The target is CheB, a response regulator of the chemotaxis family of two-component systems, from Oxalobacteraceae. The sequence used here may be just one domain of the protein.

Target sequence: MEQLQKIATPSTFTCPECQGTLWELREPQPQRFRCHTGHSFMARILGELQHEKAEDAIWAAVRALQEKEQLFASLAAKATAWLHPGAASEYTQKARQAREQAELLKRVLLA

Starting binder, a 76-residue miniprotein: SNEEMDELLQSVIRAIKKGAPLSEIVKMLKELFKIVEDEETAAKIVVQLVKVADGNPELLEEIIEAFQEWRKEKKS

The two are predicted to dock like this:
Amino acid sequence: MEQLQKIATPSTFTCPECQGTLWELREPQPQRFRCHTGHSFMARILGELQHEKAEDAIWAAVRALQEKEQLFASLAAKATAWLHPGAASEYTQKARQAREQAELLKRVLLA
Amino acid sequence: SNEEMDELLQSVIRAIKKGAPLSEIVKMLKELFKIVEDEETAAKIVVQLVKVADGNPELLEEIIEAFQEWRKEKKS
Repeated sequence: MEQLQKIATPSTFTCPECQGTLWELREPQPQRFRCHTGHSFMARILGELQHEKAEDAIWAAVRALQEKEQLFASLAAKATAWLHPGAASEYTQKARQAREQAELLKRVLLA
Repeated sequence: SNEEMDELLQSVIRAIKKGAPLSEIVKMLKELFKIVEDEETAAKIVVQLVKVADGNPELLEEIIEAFQEWRKEKKS
């Protein structure tokens, strides 16, 4: 706990292994980061891991939005079958919005 | 700082929910992304903003473009 404060300053980055704060070591180089539990990363490797975590977060959101689209599409079909056109229209619109959001996020992943 | 980032993010969310003009929200987005340092945080912000901007396709495009520009600058 106090040992990191002697040799490092806190950064805005989070440890990919333990989710704790990464501290930037005050060493001249190479630029390194260390968490409270002792995980250590060179700056370049940390950048690569942060990129992977960003892609994972976006993919998780895409999957959740695709599931939302499927749910509301199913509800729209049921509302249509039971002759509830107002509900069917609402569910259809929600499904389309979820699909559009998922497609926008996928553009980030494909760039 | 993380506190400054959180305050600005909440200001963007409030502006979206109030239906502020698109140009105002875009300016706030640019200021927010100027202070974001890591890509995981930027991605989580984008996901949150896409959900809040539901039903506003012009704003959704601006959010994605701001993130894409941020990523390109960080990789340059």

The site is mostly helical. Target A54, I58, A61, L104 and V108 form a nonpolar patch, bordered by polar H51, K53, Q97, Q101 and R107 and by a loop carrying T12 and F13. The binder covers it with helices 3 and 4 and nearby loops. Every structure and effect on binding described here is computed rather than measured.

## Step 1: positions 38, 54 and 75

Mutating the binder from D to N at position 38, D to L at 54 and K to I at 75 is predicted to be deleterious. In the parent sequence, meaning the best design so far, loop residue D38 rests against target F13, while D54, in another loop, touches target Q97 and hydrogen bonds to Q101. Binder K75 has no lasting partner.

Leucine cannot make that hydrogen bond, which may matter, but the variant has no reliable modelled placement from which to judge. The mutations are dropped.

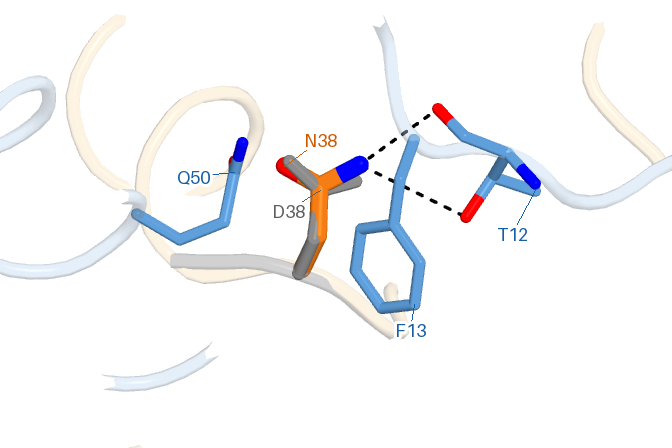
D to N at binder position 38, with the old side chain in gray, the new one in orange and target T12, F13 and Q50 in blue. These views use one predicted model apiece and draw its polar contacts as dashes; only those that persist from model to model count as bonds in the text.

## Step 2: positions 39, 61 and 75

The calculation disfavors E to L at position 39, E to I at 61 and K to R at 75. Binder E39 on helix 3 hydrogen bonds to target H51, and E61 on helix 4 forms a salt bridge with target R107. Nonpolar replacements support neither interaction, which plausibly outweighs removing a negative charge near target E55. The new contacts are uncertain, and the parent sequence stays.

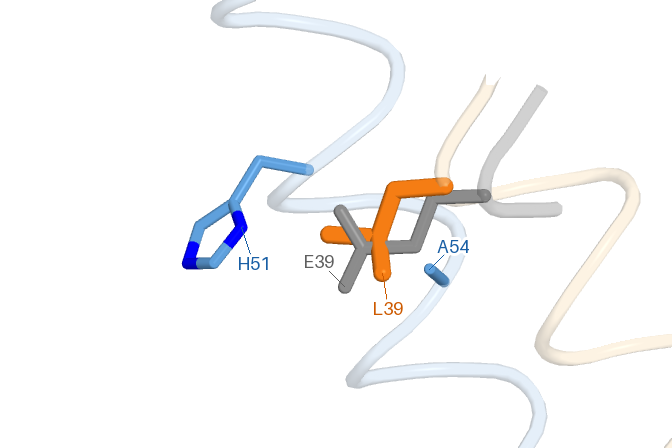
E to L at binder position 39, beside target H51 and A54.

## Step 3: positions 43, 60 and 67

A variant with A to I at position 43, L to M at 60 and F to M at 67 underperforms in silico and is discarded. All three positions face the nonpolar patch: binder A43 meets target A54 and I58, L60 meets target L104, and F67 meets target I58 and V108. Branched isoleucine may be too bulky for alanine's place, though without a dependable model of the complex this remains a guess.

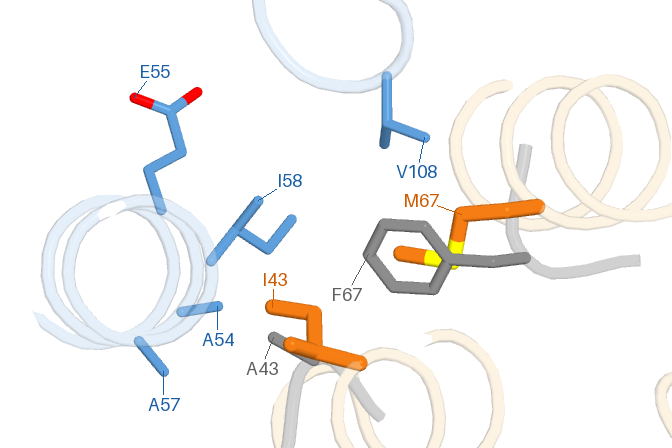
A to I at binder position 43 and F to M at 67, with target A54, E55, A57, I58 and V108.

## Step 4: positions 38, 64 and 71

Together, D to Y at position 38, I to L at 64 and R to H at 71 are predicted to be deleterious. On helix 4, binder I64 lies against target L104 and V108, while R71 pairs with target E55 and hydrogen bonds to the backbone of V108. Histidine, shorter and mostly uncharged, probably cannot do the same. The variant's placement is unresolved, so the other mutations may be equally responsible, and none is kept.

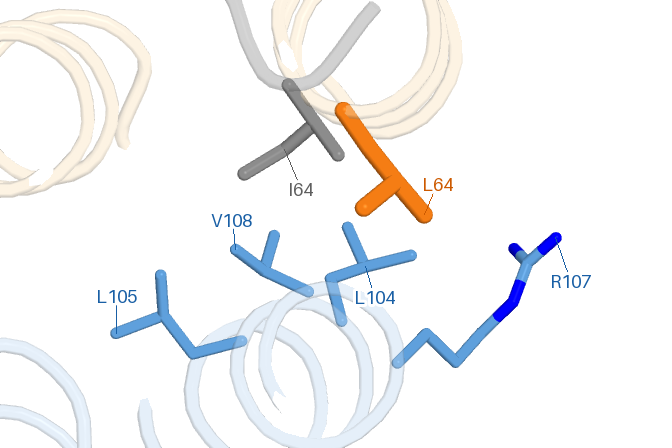
I to L at binder position 64, near target L104, L105, R107 and V108.

## Step 5: positions 40, 61 and 71

Changing E to K at position 40, E to Q at 61 and R to L at 71 is disfavored by the calculation. This removes the charges that pair with target R107 and E55, and puts a lysine where binder E40 touched target K53. Lost attraction and added repulsion are reasonable suspects, although no trustworthy bound structure emerges. The starting design remains the parent sequence.

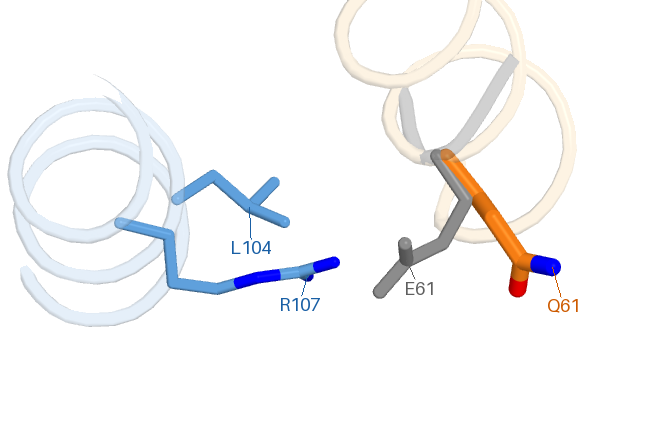
E to Q at binder position 61, overlaid on the parent's pose beside target L104 and R107.

## Step 6: position 60

The single mutation L to E at position 60 is predicted to be strongly beneficial. Leucine on helix 4 offered only packing against target L104. Glutamate keeps that contact and adds a hydrogen bond to target Q101. Nearby, binder V50 gains a backbone hydrogen bond to the same glutamine and a contact with target L104.

Glutamate seems to suit this edge of the patch because its methylene groups can lie on a leucine while its carboxylate reaches an amide. E60 is carried forward.

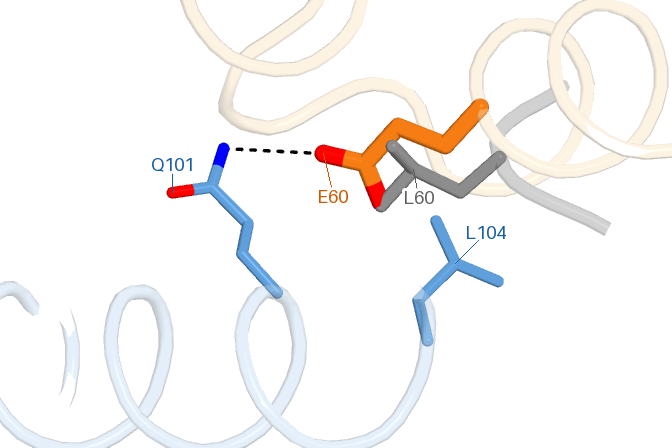
L to E at binder position 60, with target Q101 and L104.

## Step 7: position 40

With E to Y at position 40, the design outperforms the parent sequence in silico. Glutamate on helix 3 touched only target K53, whereas tyrosine also reaches target P16, Q19 and Q50. Hydrogen bonds appear around it, from binder N2 to target T21, D38 to the backbone of target T14, and T41 to target T14.

The broad ring probably fills space between the target's loop and helix, helping neighboring residues settle against the loop. Y40 is kept.

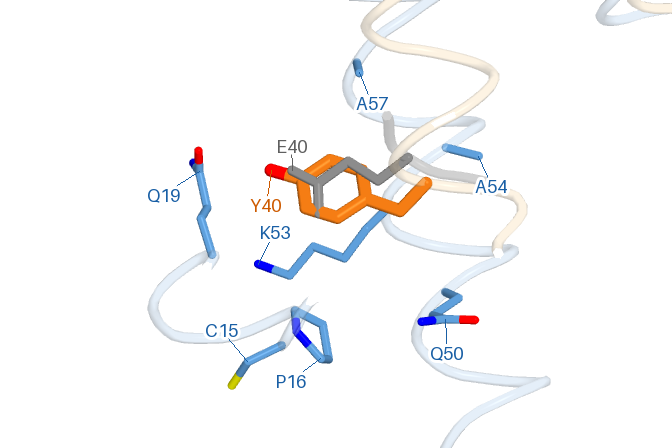
E to Y at binder position 40, among target residues including P16, Q19, Q50 and K53.

## Step 8: positions 5, 46 and 68

The combination of M to R at position 5, V to L at 46 and Q to L at 68 is favored by the calculation. On helix 3, V46 only grazed target L105, but the longer leucine sits against target I58, L105 and V108. Binder R5 just brushes target T14, and L68 makes marginal contact with target V108 and A111.

Fuller packing at position 46 is the likeliest explanation, though it is not tested alone. The gain comes even as binder F67 loses target I58 and R71 loses its salt bridge to target E55. All three mutations join the parent sequence.

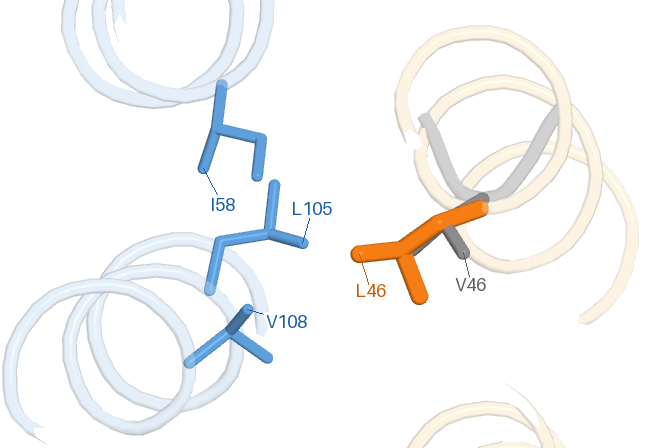
V to L at binder position 46, facing target I58, L105 and V108.

## Step 9: positions 41, 54 and 67

The net effect of T to I at position 41, D to Y at 54 and F to A at 67 is predicted to be neutral. Binder I41 trades a hydrogen bond with target T14 for packing, Y54 hydrogen bonds to target Q97 instead of Q101, and A67 no longer reaches target V108. Meanwhile, binder R71 contacts that valine and regains target E55, and Y40 picks up target A57. Gains and losses may cancel, and the parent sequence is unchanged.

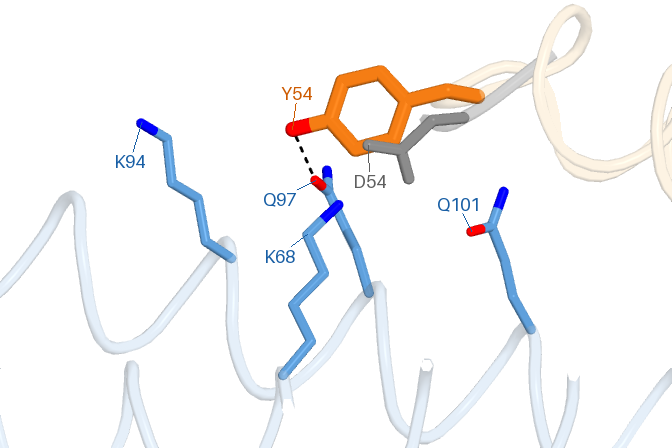
D to Y at binder position 54, with target K68, K94, Q97 and Q101.

## Step 10: positions 38, 46 and 54

Introducing D to Q at position 38, L to W at 46 and D to E at 54 is strongly disfavored by the calculation. In the parent sequence, D38 touches target F13 and Q50 and hydrogen bonds to the T14 backbone, L46 fits among nonpolar side chains, and D54 hydrogen bonds to target Q101. Tryptophan could overfill the space at 46, but the variant cannot be placed with confidence, so the cause stays open. The set is rejected.

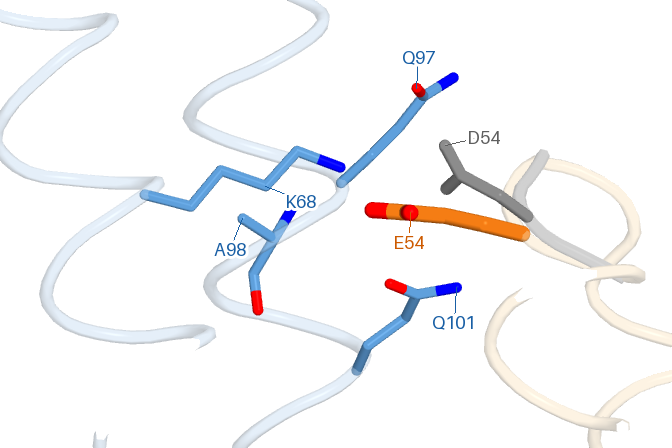
D to E at binder position 54, overlaid on the parent's pose near target K68, Q97, A98 and Q101.

## Step 11: positions 38, 43 and 61

A design carrying D to G at position 38, A to S at 43 and E to A at 61 underperforms in silico by a wide margin. Binder G38 loses the hydrogen bond to target T14 and scarcely reaches F13 and Q50, while A61 gives up the salt bridge to target R107. Binder S43 still contacts target A54 and I58, but brings a hydroxyl into nonpolar surroundings.

Any of these could be costly, and new contacts elsewhere, including a salt bridge from binder D54 to target K68, do not compensate. Nothing is carried forward.

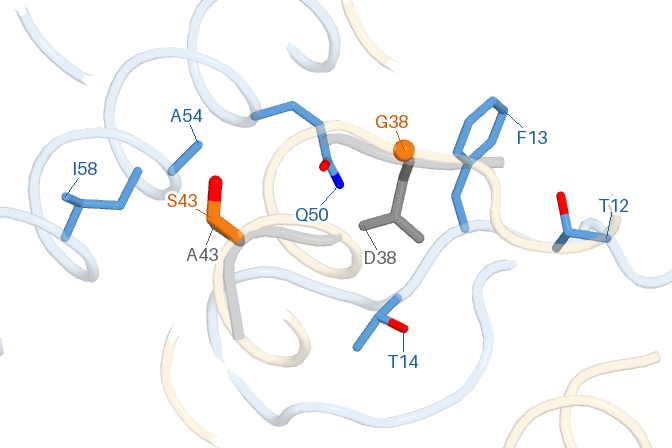
D to G at binder position 38 and A to S at 43, with target T12, F13, T14, Q50, A54 and I58.

## Step 12: positions 41, 54 and 75

Mutating T to V at position 41, D to E at 54 and K to H at 75 is predicted to be beneficial. Binder D54 engaged target Q101; glutamate, one methylene longer, instead forms salt bridges with target K68 and K94 and rests on Q97. Binder V41 loses the hydrogen bond to target T14, and H75, like the lysine before it, has no steady partner. Binder Y40 gains target A57 but loses a hydrogen bond to Q19.

Reaching the lysines is the most plausible source of the gain, though E54 is not isolated. Its presence here suggests that the loss in step 10 owed more to Q38 or W46. All three mutations are retained.

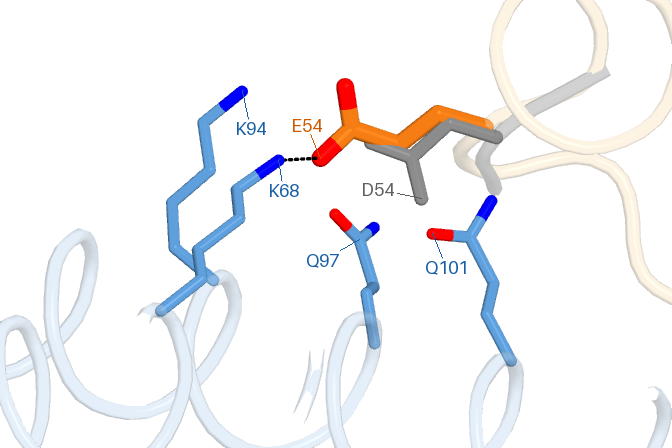
D to E at binder position 54, beside target K68, K94, Q97 and Q101.

## Step 13: position 34

On its own, K to A at position 34 is predicted to be neutral. Neither side chain makes a persistent contact with the target from this spot on helix 2, which fits the lack of effect. The parent sequence keeps K34.

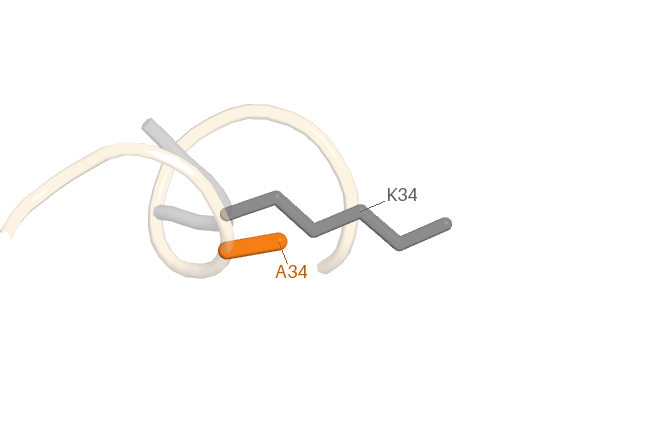
K to A at binder position 34, with no target residue near enough to draw.

## Step 14: positions 7, 64 and 67

The calculation neither favors nor disfavors E to R at position 7, I to A at 64 and F to Y at 67. Position 7 on helix 1 stays out of the interface. Binder A64 retains target L104 but loses V108, while Y67 touches target I58 as well as V108. The added reach at 67 may offset the smaller residue at 64, although several neighboring contacts also shift. The mutations are not adopted.

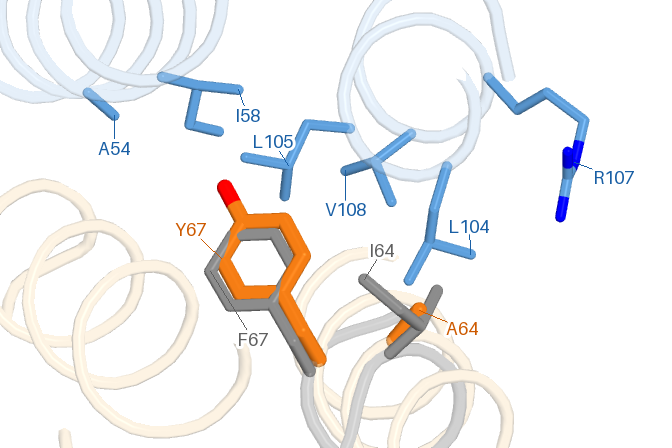
I to A at binder position 64 and F to Y at 67, near target residues including I58, L104 and V108.

## Step 15: position 51

With K to L at position 51, the design roughly matches the parent sequence in silico. Lysine on helix 3 only skimmed target Q101, whereas leucine contacts target L65. Elsewhere, binder D38 loses a hydrogen bond to target Q50. The added nonpolar contact brings no clear net gain, so K51 stays.

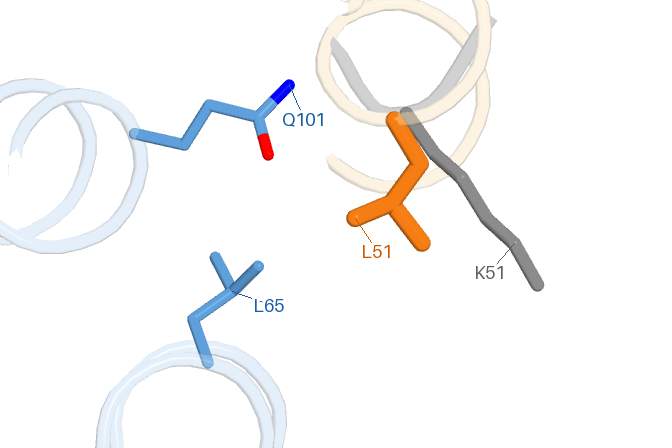
K to L at binder position 51, with target L65 and Q101.

## Step 16: positions 37, 40 and 71

Combining E to F at position 37, Y to E at 40 and R to L at 71 is predicted to be strongly deleterious. In the parent sequence, E37 lies against target F13, Y40 covers target K53 and A57, and R71 hydrogen bonds to the backbone of target V108. The variant's own contacts cannot be established. Undoing the tyrosine favored in step 7 probably contributes, though the other mutations may add to the loss. The set is dropped.

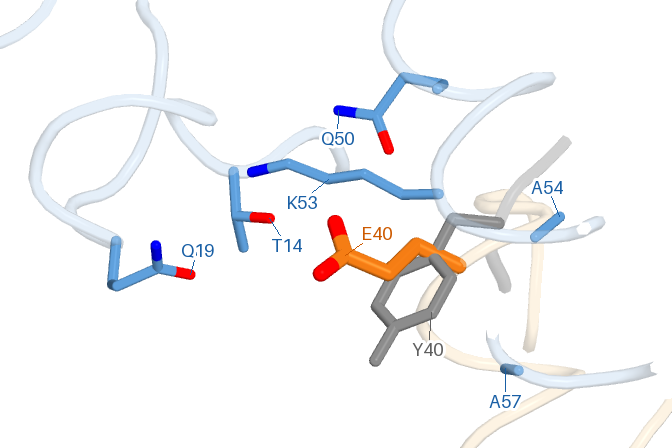
Y to E at binder position 40, with target T14, Q19, Q50, K53, A54 and A57.

## The resulting design

The best design is the one from step 12, which far outperforms the start in silico and has a confidently predicted interface. It carries R5, Y40, V41, L46, E54, E60, L68 and H75.

Final binder sequence: SNEERDELLQSVIRAIKKGAPLSEIVKMLKELFKIVEDEYVAAKILVQLVKVAEGNPELEEEIIEAFLEWRKEKHS

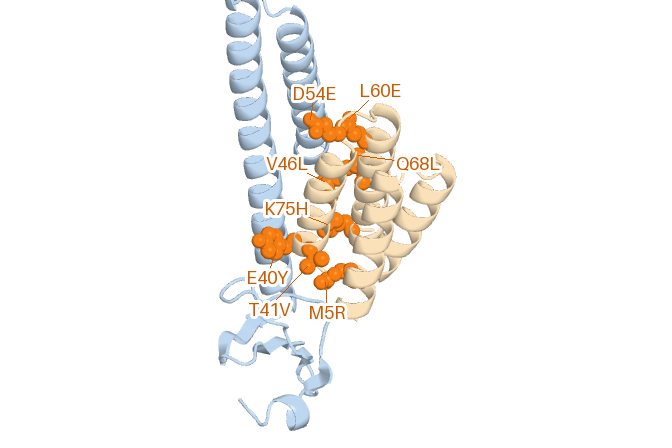
The whole final complex, with the target in pale blue, the binder in pale orange and side chains that differ from the start as orange spheres.

## What the predictions favor

The predictions favor a closely fitted nonpolar center. On binder helix 3, this means a small residue at 43 against target A54 and I58, leucine at 46 against target I58, L105 and V108, and valine at 47 against target I58 and A61. Binder I64, F67 and L68 complete the cover over target L104 and V108, although alanine at 64 or 67 is tolerated in the combinations tried.

At the rim, the clearest evidence, from single mutations, supports glutamate at 60 for target Q101 and L104, and tyrosine at 40 beside target K53. Combined mutations support glutamate at 54, within reach of target K68 and K94. Binder D38, E39 and E61 are worth keeping for their polar contacts with target T14, H51 and R107, as is R71 for the backbone of target V108. Every variant that replaces one of them is disfavored, though always alongside other mutations.

The changes to avoid, on this partly indirect evidence, are a bulkier or polar residue at 43, tryptophan at 46, and nonpolar replacements for the charged rim residues. The mutations tried at 34 and 51 offer no predicted gain.